Side-chain swaps in a minibinder against a PAS domain-containing protein

The target is a PAS domain-containing protein from Alphaproteobacteria, and the sequence here may cover just one domain of it. The binding site spans helices, strands and loops, combining leucines, valines and prolines with lysines and exposed backbone groups.

Target sequence: MKEGYGDGNYSLYPAKDAPVFGEDFAAILKHFEACRGIRAFNQKIDVSPVALKAYLPWVSLIEPLWGGDGRLADGRVTLHGSAVAGAYSEITHKRVREAHKPDVADRVIASMQHAIDIRSAVIGVSDERHVMPHVRLHILYMPLSEDGETVNRFFSYVRLDPLD

Starting minibinder, 83 residues: SKLQEELIEIVADLVLPEAIAFYKANGLKGLKEFVDKVVKNMLPNLLYLMDEKLTEEEIEEVEKKAAKKVEEMFEEWKRKYGN

This is the structural model for those sequences.
Amino acid sequence: MKEGYGDGNYSLYPAKDAPVFGEDFAAILKHFEACRGIRAFNQKIDVSPVALKAYLPWVSLIEPLWGGDGRLADGRVTLHGSAVAGAYSEITHKRVREAHKPDVADRVIASMQHAIDIRSAVIGVSDERHVMPHVRLHILYMPLSEDGETVNRFFSYVRLDPLD
Amino acid sequence: SKLQEELIEIVADLVLPEAIAFYKANGLKGLKEFVDKVVKNMLPNLLYLMDEKLTEEEIEEVEKKAAKKVEEMFEEWKRKYGN
Repeated sequence: MKEGYGDGNYSLYPAKDAPVFGEDFAAILKHFEACRGIRAFNQKIDVSPVALKAYLPWVSLIEPLWGGDGRLADGRVTLHGSAVAGAYSEITHKRVREAHKPDVADRVIASMQHAIDIRSAVIGVSDERHVMPHVRLHILYMPLSEDGETVNRFFSYVRLDPLD
Repeated sequence: SKLQEELIEIVADLVLPEAIAFYKANGLKGLKEFVDKVVKNMLPNLLYLMDEKLTEEEIEEVEKKAAKKVEEMFEEWKRKYGN
């Protein structure tokens, strides 16, 4: 799926393409797959500080805020890694729409909604030249569910690659 | 406490690579402030992930001790590998 957000293009891929995007995404997804087993969704307990320590600076956890139509209207950041905070700003406890420009917030919410719709992780790729010049953004959204039915949290991991 | 000691070790282990990366990019200027900032971010994240709670006084103590431990580990790293 390709969409324009801000001054760049944004593409959203199923997590099965993780090896194409690099070893970090592959390792993260392998960890979650091992923890999940035959369950439909991973849970917060699977976000292990020890197992994921190399990635935690770039991790966020987000709680969905539902609209009246039962679709995502917003999200609330409940955990925000130090490196993400350095790159974007300190947004722990803020809503996604409060913390980002409208088009970036729309992109985040649309990506999380897509992960809900397909009941699995997605990876977004964006050339965010206007927001983060000289970098390509890769971001993973993993839906989490404590009851196995309703997504109640997202794990997010961001990698910023220099543009050549 | 045992939890506090565990948290100090985990926080320091997580922060040290970021401290080394900061040093390689910026030298020593601002490193202490950077370490303090990352420790203050990391500890609440760990508590949230582990479903643990500390009092405000315990948080301040763990933050102080973890930052000190990062400084010690960084100096050992620098002596062995950094010149």

Structures and outcomes alike are computed rather than measured, with every effect resting on how a predicted interface is rated.

At the start, the binder's first helix lies against target K53, L56 and P57 and reaches S82. Its second helix runs from target S82 past L79 to P49 and K44. Each variant is built on the incumbent, meaning the best design so far, and compared with it. Swaps always refer to binder positions.

N45E is predicted to weaken binding severely. Binder N45, in the second helix, rests against target L79 and hydrogen-bonds to the backbone of H80. With glutamate there is no reliable bound arrangement to inspect, but a longer, charged side chain plausibly fits badly so close to the target's backbone.

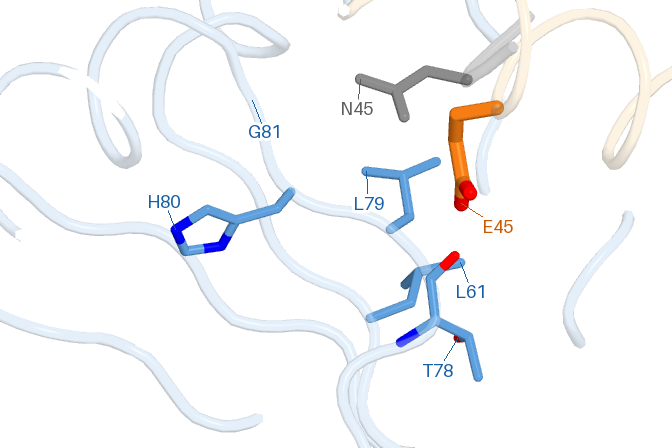
N45E laid onto the earlier design's pose near target L79, H80 and G81, with the old side chain gray, the new one orange and target residues blue. Dashes in these pictures mark polar contacts in a single prediction; the text goes by what most predictions agree on, which may be fewer bonds.

N45H also brings a large predicted weakening of binding, so the start remains the incumbent. This variant cannot be placed with confidence either. Histidine can form hydrogen bonds and is usually neutral, which suggests that asparagine's compact shape matters beside target L79 and H80.

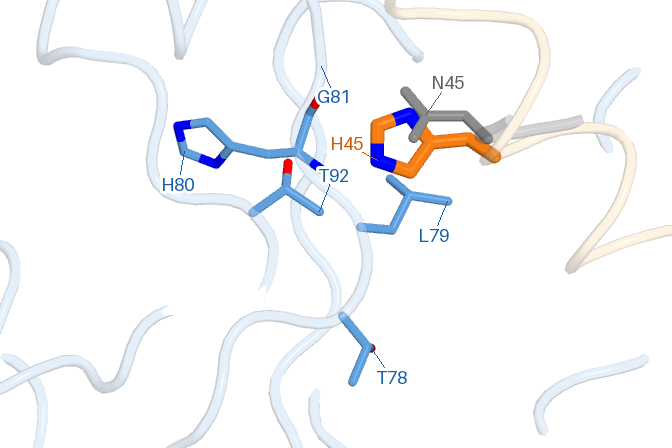
N45H laid onto the earlier design's pose near target T78, L79, H80 and G81.

With Y48W, binding is predicted to weaken sharply. Binder Y48, late in the second helix, contacts target K44, L61, T78 and L79 and hydrogen-bonds to T78 and R153, while its backbone bonds to K44. The tryptophan variant's placement is uncertain, perhaps because the double ring is too bulky for that space.

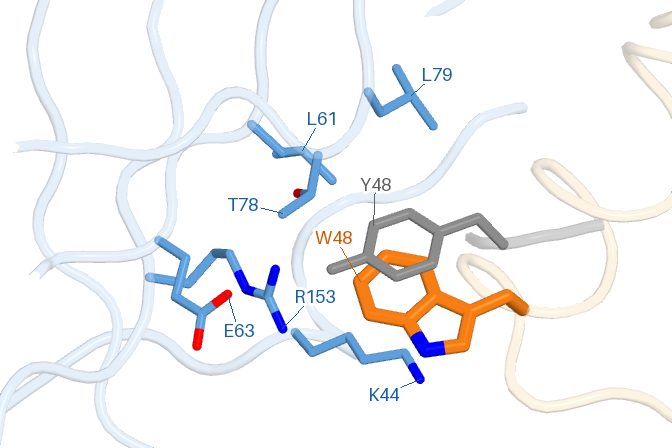
Y48W with target K44, L61, T78, L79 and R153.

Y48Q is likewise expected to weaken binding greatly, and it yields no dependable model of the complex. Glutamine offers hydrogen-bonding groups, but it probably cannot replace the broad ring that tyrosine lays against target L61 and L79.

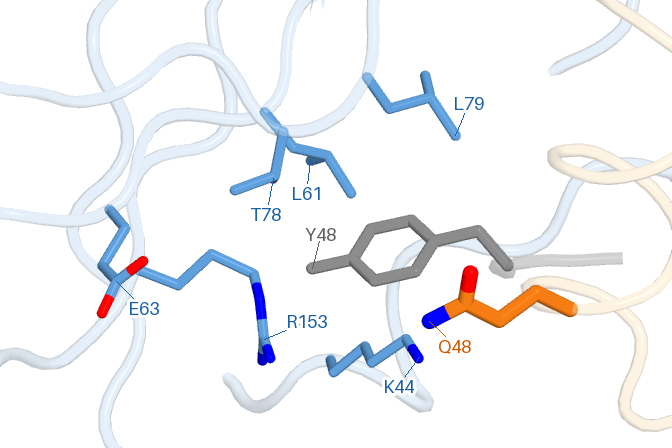
Y48Q with target K44, L61, T78, L79 and R153.

Y48M/D51T is predicted to weaken binding by a wide margin. It removes both the ring and the charge on binder loop residue D51, which forms a salt bridge with target K44. No trustworthy pose results, and the cost cannot be divided between the two swaps.

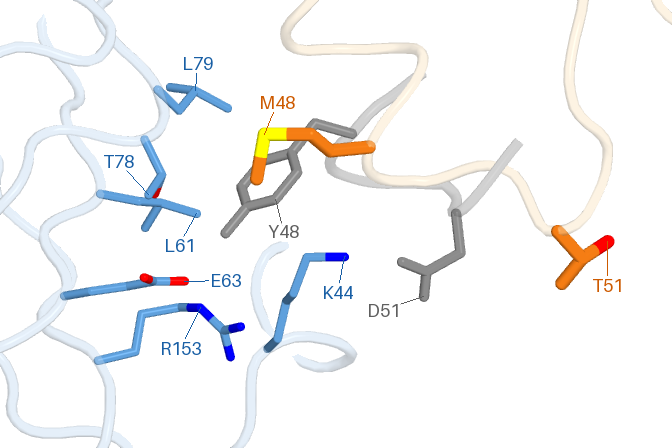
Y48M/D51T laid onto the earlier design's pose near target K44, L61, L79 and R153.

N41M is predicted to strengthen binding greatly and becomes the incumbent. Binder N41, in the second helix, hydrogen-bonds to the backbone of target H80 and S82. Methionine gives up those bonds but still leans on S82. Elsewhere, binder M42 gains contact with target L56 and G81, and binder D13 settles against target K53, while binder Y48 loses its packing and hydrogen bond with target T78. A flexible nonpolar side chain may let the helices seat better, outweighing the lost bonds.

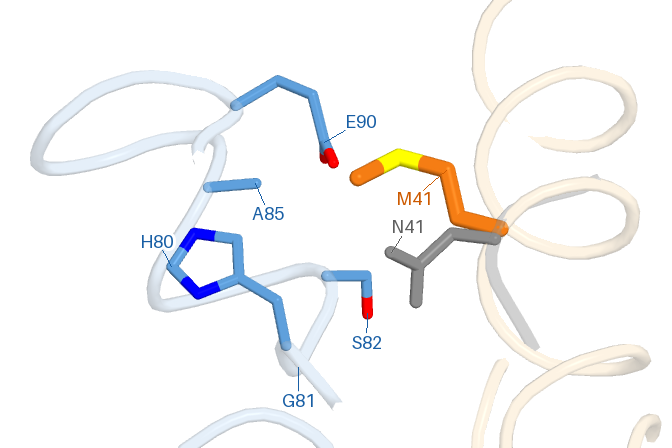
N41M with target H80, G81, S82, A85 and E90.

L49V, made on that new incumbent, is predicted to weaken binding drastically. Binder L49 extends from the second helix into a hydrophobic patch of target V47, P49, L56 and L79. The valine variant has no convincing pose. Being a carbon shorter and less comfortable in a helix, valine may be unable to fill the patch.

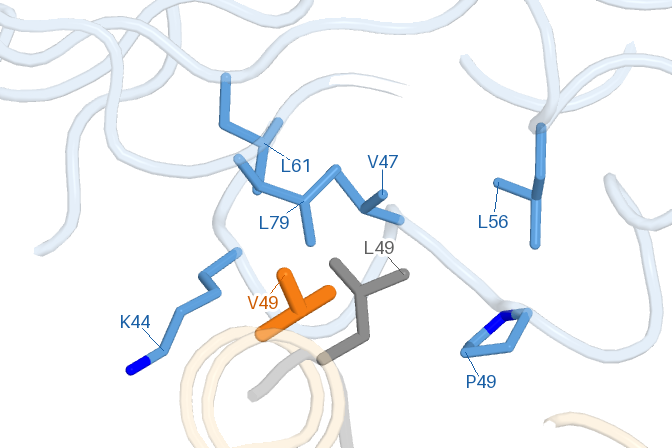
L49V with target V47, P49, L56 and L79.

For L14I the prediction is stronger binding, and the swap is carried forward alongside N41M. In the incumbent, binder L14 on the first helix touches target L56, whereas isoleucine meets K53 and P57. The two side chains are the same size, so the gain probably reflects shape and which neighbors each can reach.

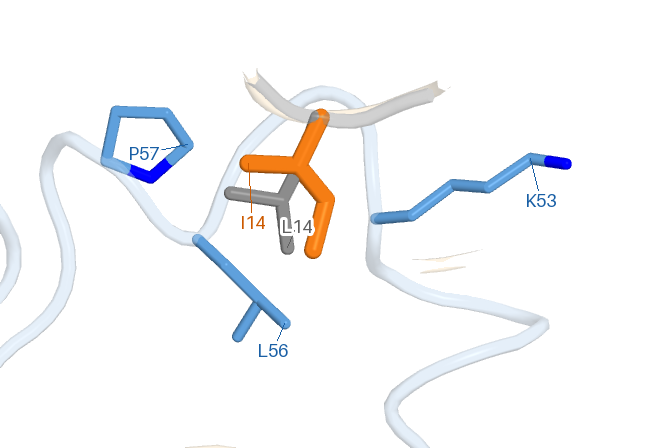
L14I with target K53, L56 and P57.

E18S/K37V is predicted to weaken binding and is dropped. Binder E18, in the first helix, lies on target P57 and hydrogen-bonds to S82. Serine keeps no lasting contact, and binder V38 also loses touch with target S82. Binder position 37, in the second helix, has no consistent target contact as lysine or valine. That makes E18S the likelier cause, although the pair does not isolate it.

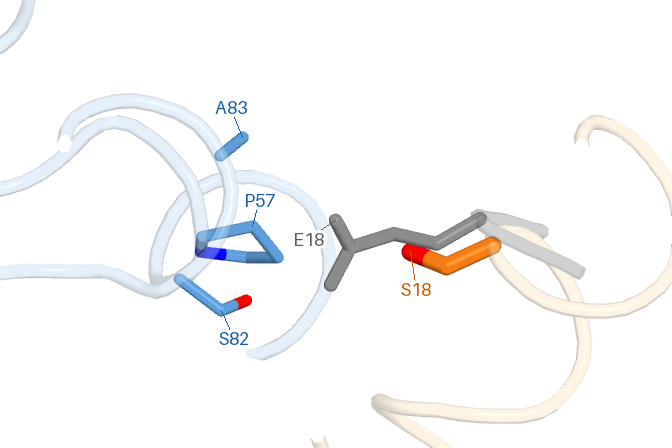
E18S with target P57, S82 and A83.

I10R/I14Y gives a steep predicted weakening of binding. On the first helix, binder I10 covers target V50, and binder I14 meets target K53 and P57. Arginine brings positive charge toward a nonpolar spot near a lysine, and tyrosine may crowd its neighbors. Without a credible pose, either or both could be responsible.

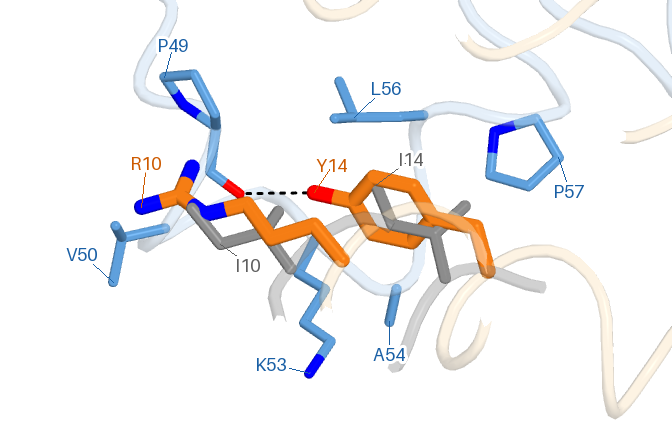
I10R/I14Y with target P49, V50, K53, L56 and P57.

K37R leaves predicted binding essentially unchanged, and the incumbent stays. Neither side chain holds a steady contact with the target, and the positive charge is preserved, so the interface has little to respond to.

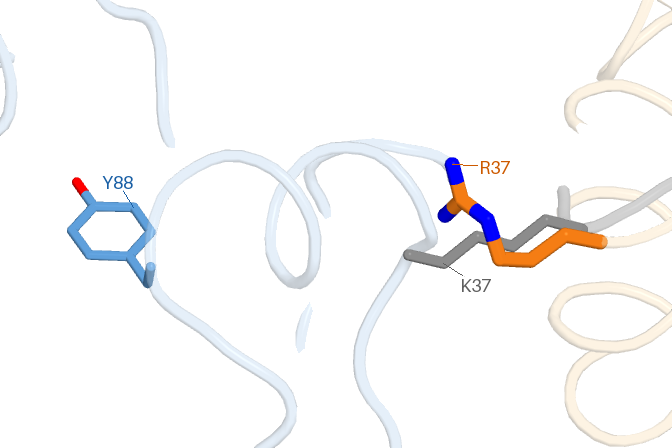
K37R with target Y88.

Y48F makes no appreciable difference to predicted binding and is not adopted. Phenylalanine retains the packing against target K44, L61 and L79, along with the hydrogen bond from its own backbone to K44. At least in this incumbent, where the bond to target T78 is already gone, the ring appears sufficient without the hydroxyl.

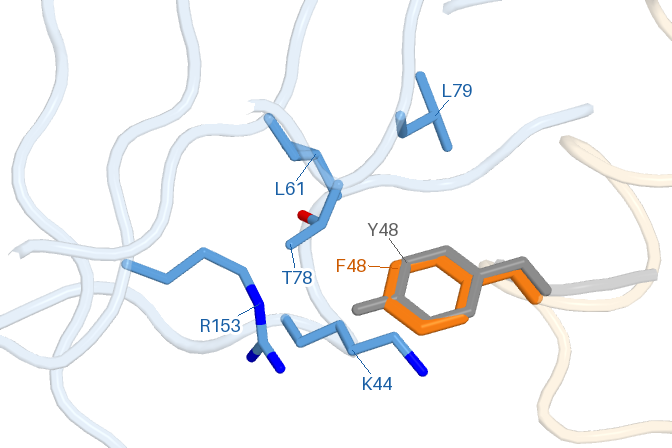
Y48F with target K44, L61, T78, L79 and R153.

Y48R is predicted to weaken binding. The backbone hydrogen bond to target K44 survives, but the packing against K44, L61 and L79 disappears. Together with the phenylalanine result, this points to a six-membered aromatic ring as the useful feature. Arginine is tried on a different incumbent from tryptophan and glutamine, so its milder penalty need not make it the better substitute.

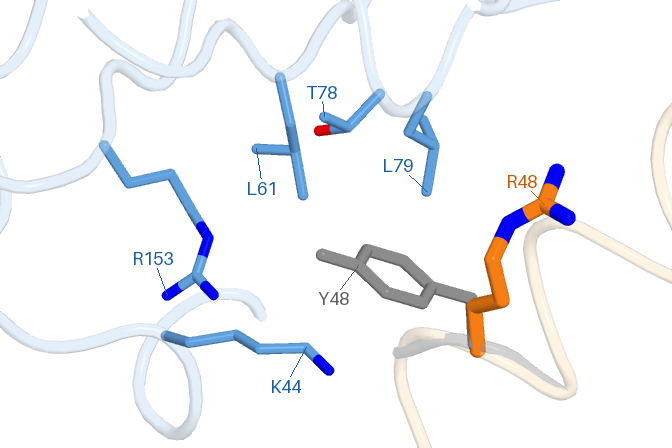
Y48R with target K44, L61, T78, L79 and R153.

With I14S, predicted binding holds about level, and isoleucine stays. Serine still touches target P57 and trades packing on K53 for a hydrogen bond to its backbone. Binder E18 gains a bond to the backbone of target A83, and binder M42 reaches target P57, while binder L49 loses target L56. The new contacts may offset the smaller nonpolar surface, so position 14 does not seem to require a hydrophobic residue.

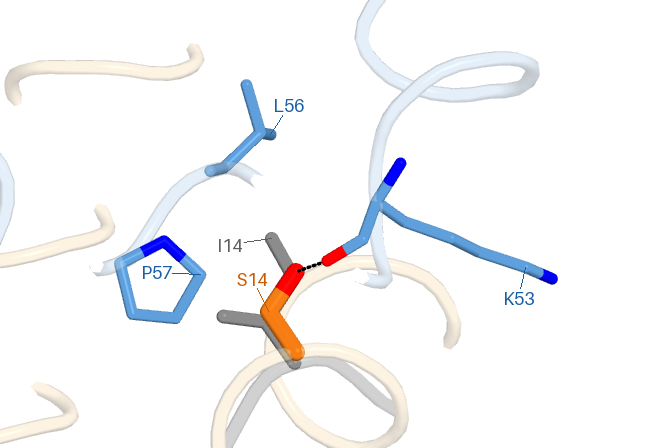
I14S with target K53, L56 and P57.

E18V is predicted to weaken binding substantially. Valine keeps the contact with target P57 but cannot supply the hydrogen bond to S82, and binder M42 comes away from target G81. Since serine also fails to make that bond, the position seems to need both length and a polar tip. The contacts do not explain why this variant suffers more than E18S/K37V.

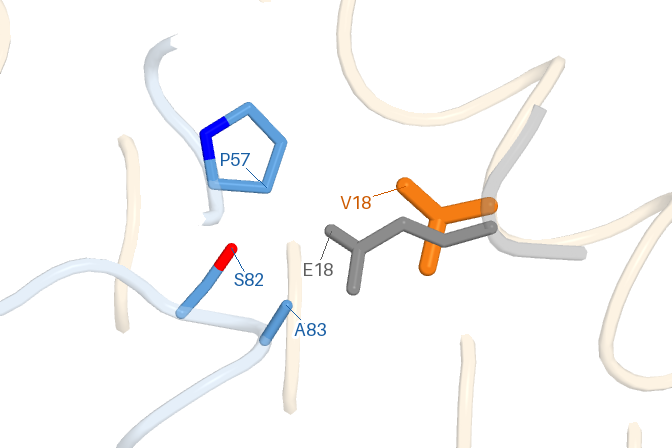
E18V with target P57, S82 and A83.

E6F/L46V is predicted to strengthen binding, and both swaps are kept. Binder E6, in the first helix, has no stable target contact, whereas phenylalanine rests on target V50. In the second helix, valine preserves leucine's contact with target P49. Binder I10 also picks up target K53, while binder M50 loses target P49. Extra nonpolar coverage of V50 is a plausible reason for the gain, but neither swap is tested alone.

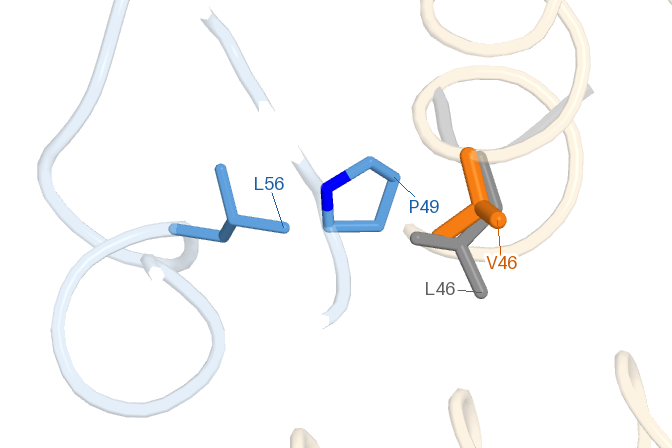
L46V with target P49 and L56.

The best design overall is E6F/L14I/N41M/L46V. Its interface is modelled with confidence, and it is predicted to bind far more strongly than the start.

Final sequence: SKLQEFLIEIVADIVLPEAIAFYKANGLKGLKEFVDKVVKMMLPNVLYLMDEKLTEEEIEEVEKKAAKKVEEMFEEWKRKYGN

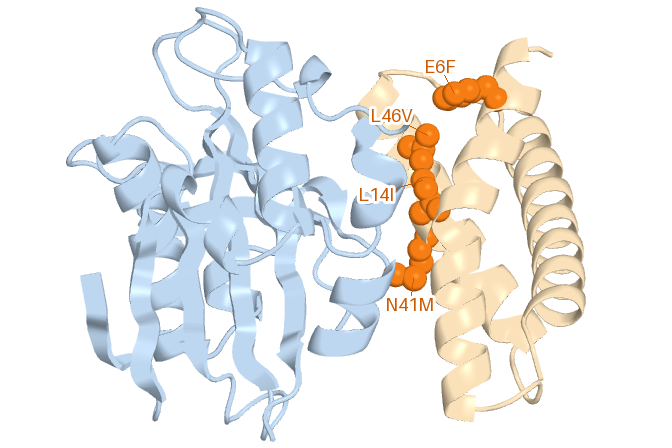
The whole final complex, with the target pale blue, the binder pale orange and the E6F/L14I/N41M/L46V side chains as orange spheres.

For this target, the predictions favor a second helix with closely fitted side chains. That means methionine over asparagine at binder position 41 beside target S82, and a compact asparagine at 45 to bond with the backbone of target H80. It also means tyrosine or phenylalanine at 48 against target K44, L61 and L79, and leucine at 49 to fill the neighboring hydrophobic patch.

On the first helix, they favor glutamate at 18 reaching target S82, and isoleucine or serine at 14 touching target P57. The best design also covers target P49 and V50 with nonpolar residues at 6, 10 and 46, and pairs binder D13 and D51 with target K53 and K44, though these contributions are not separately tested.

The predictions argue against glutamate or histidine at binder position 45, tryptophan or a long polar chain at 48, and valine at 18 or 49. The pairs Y48M/D51T, E18S/K37V and I10R/I14Y are disfavored as well.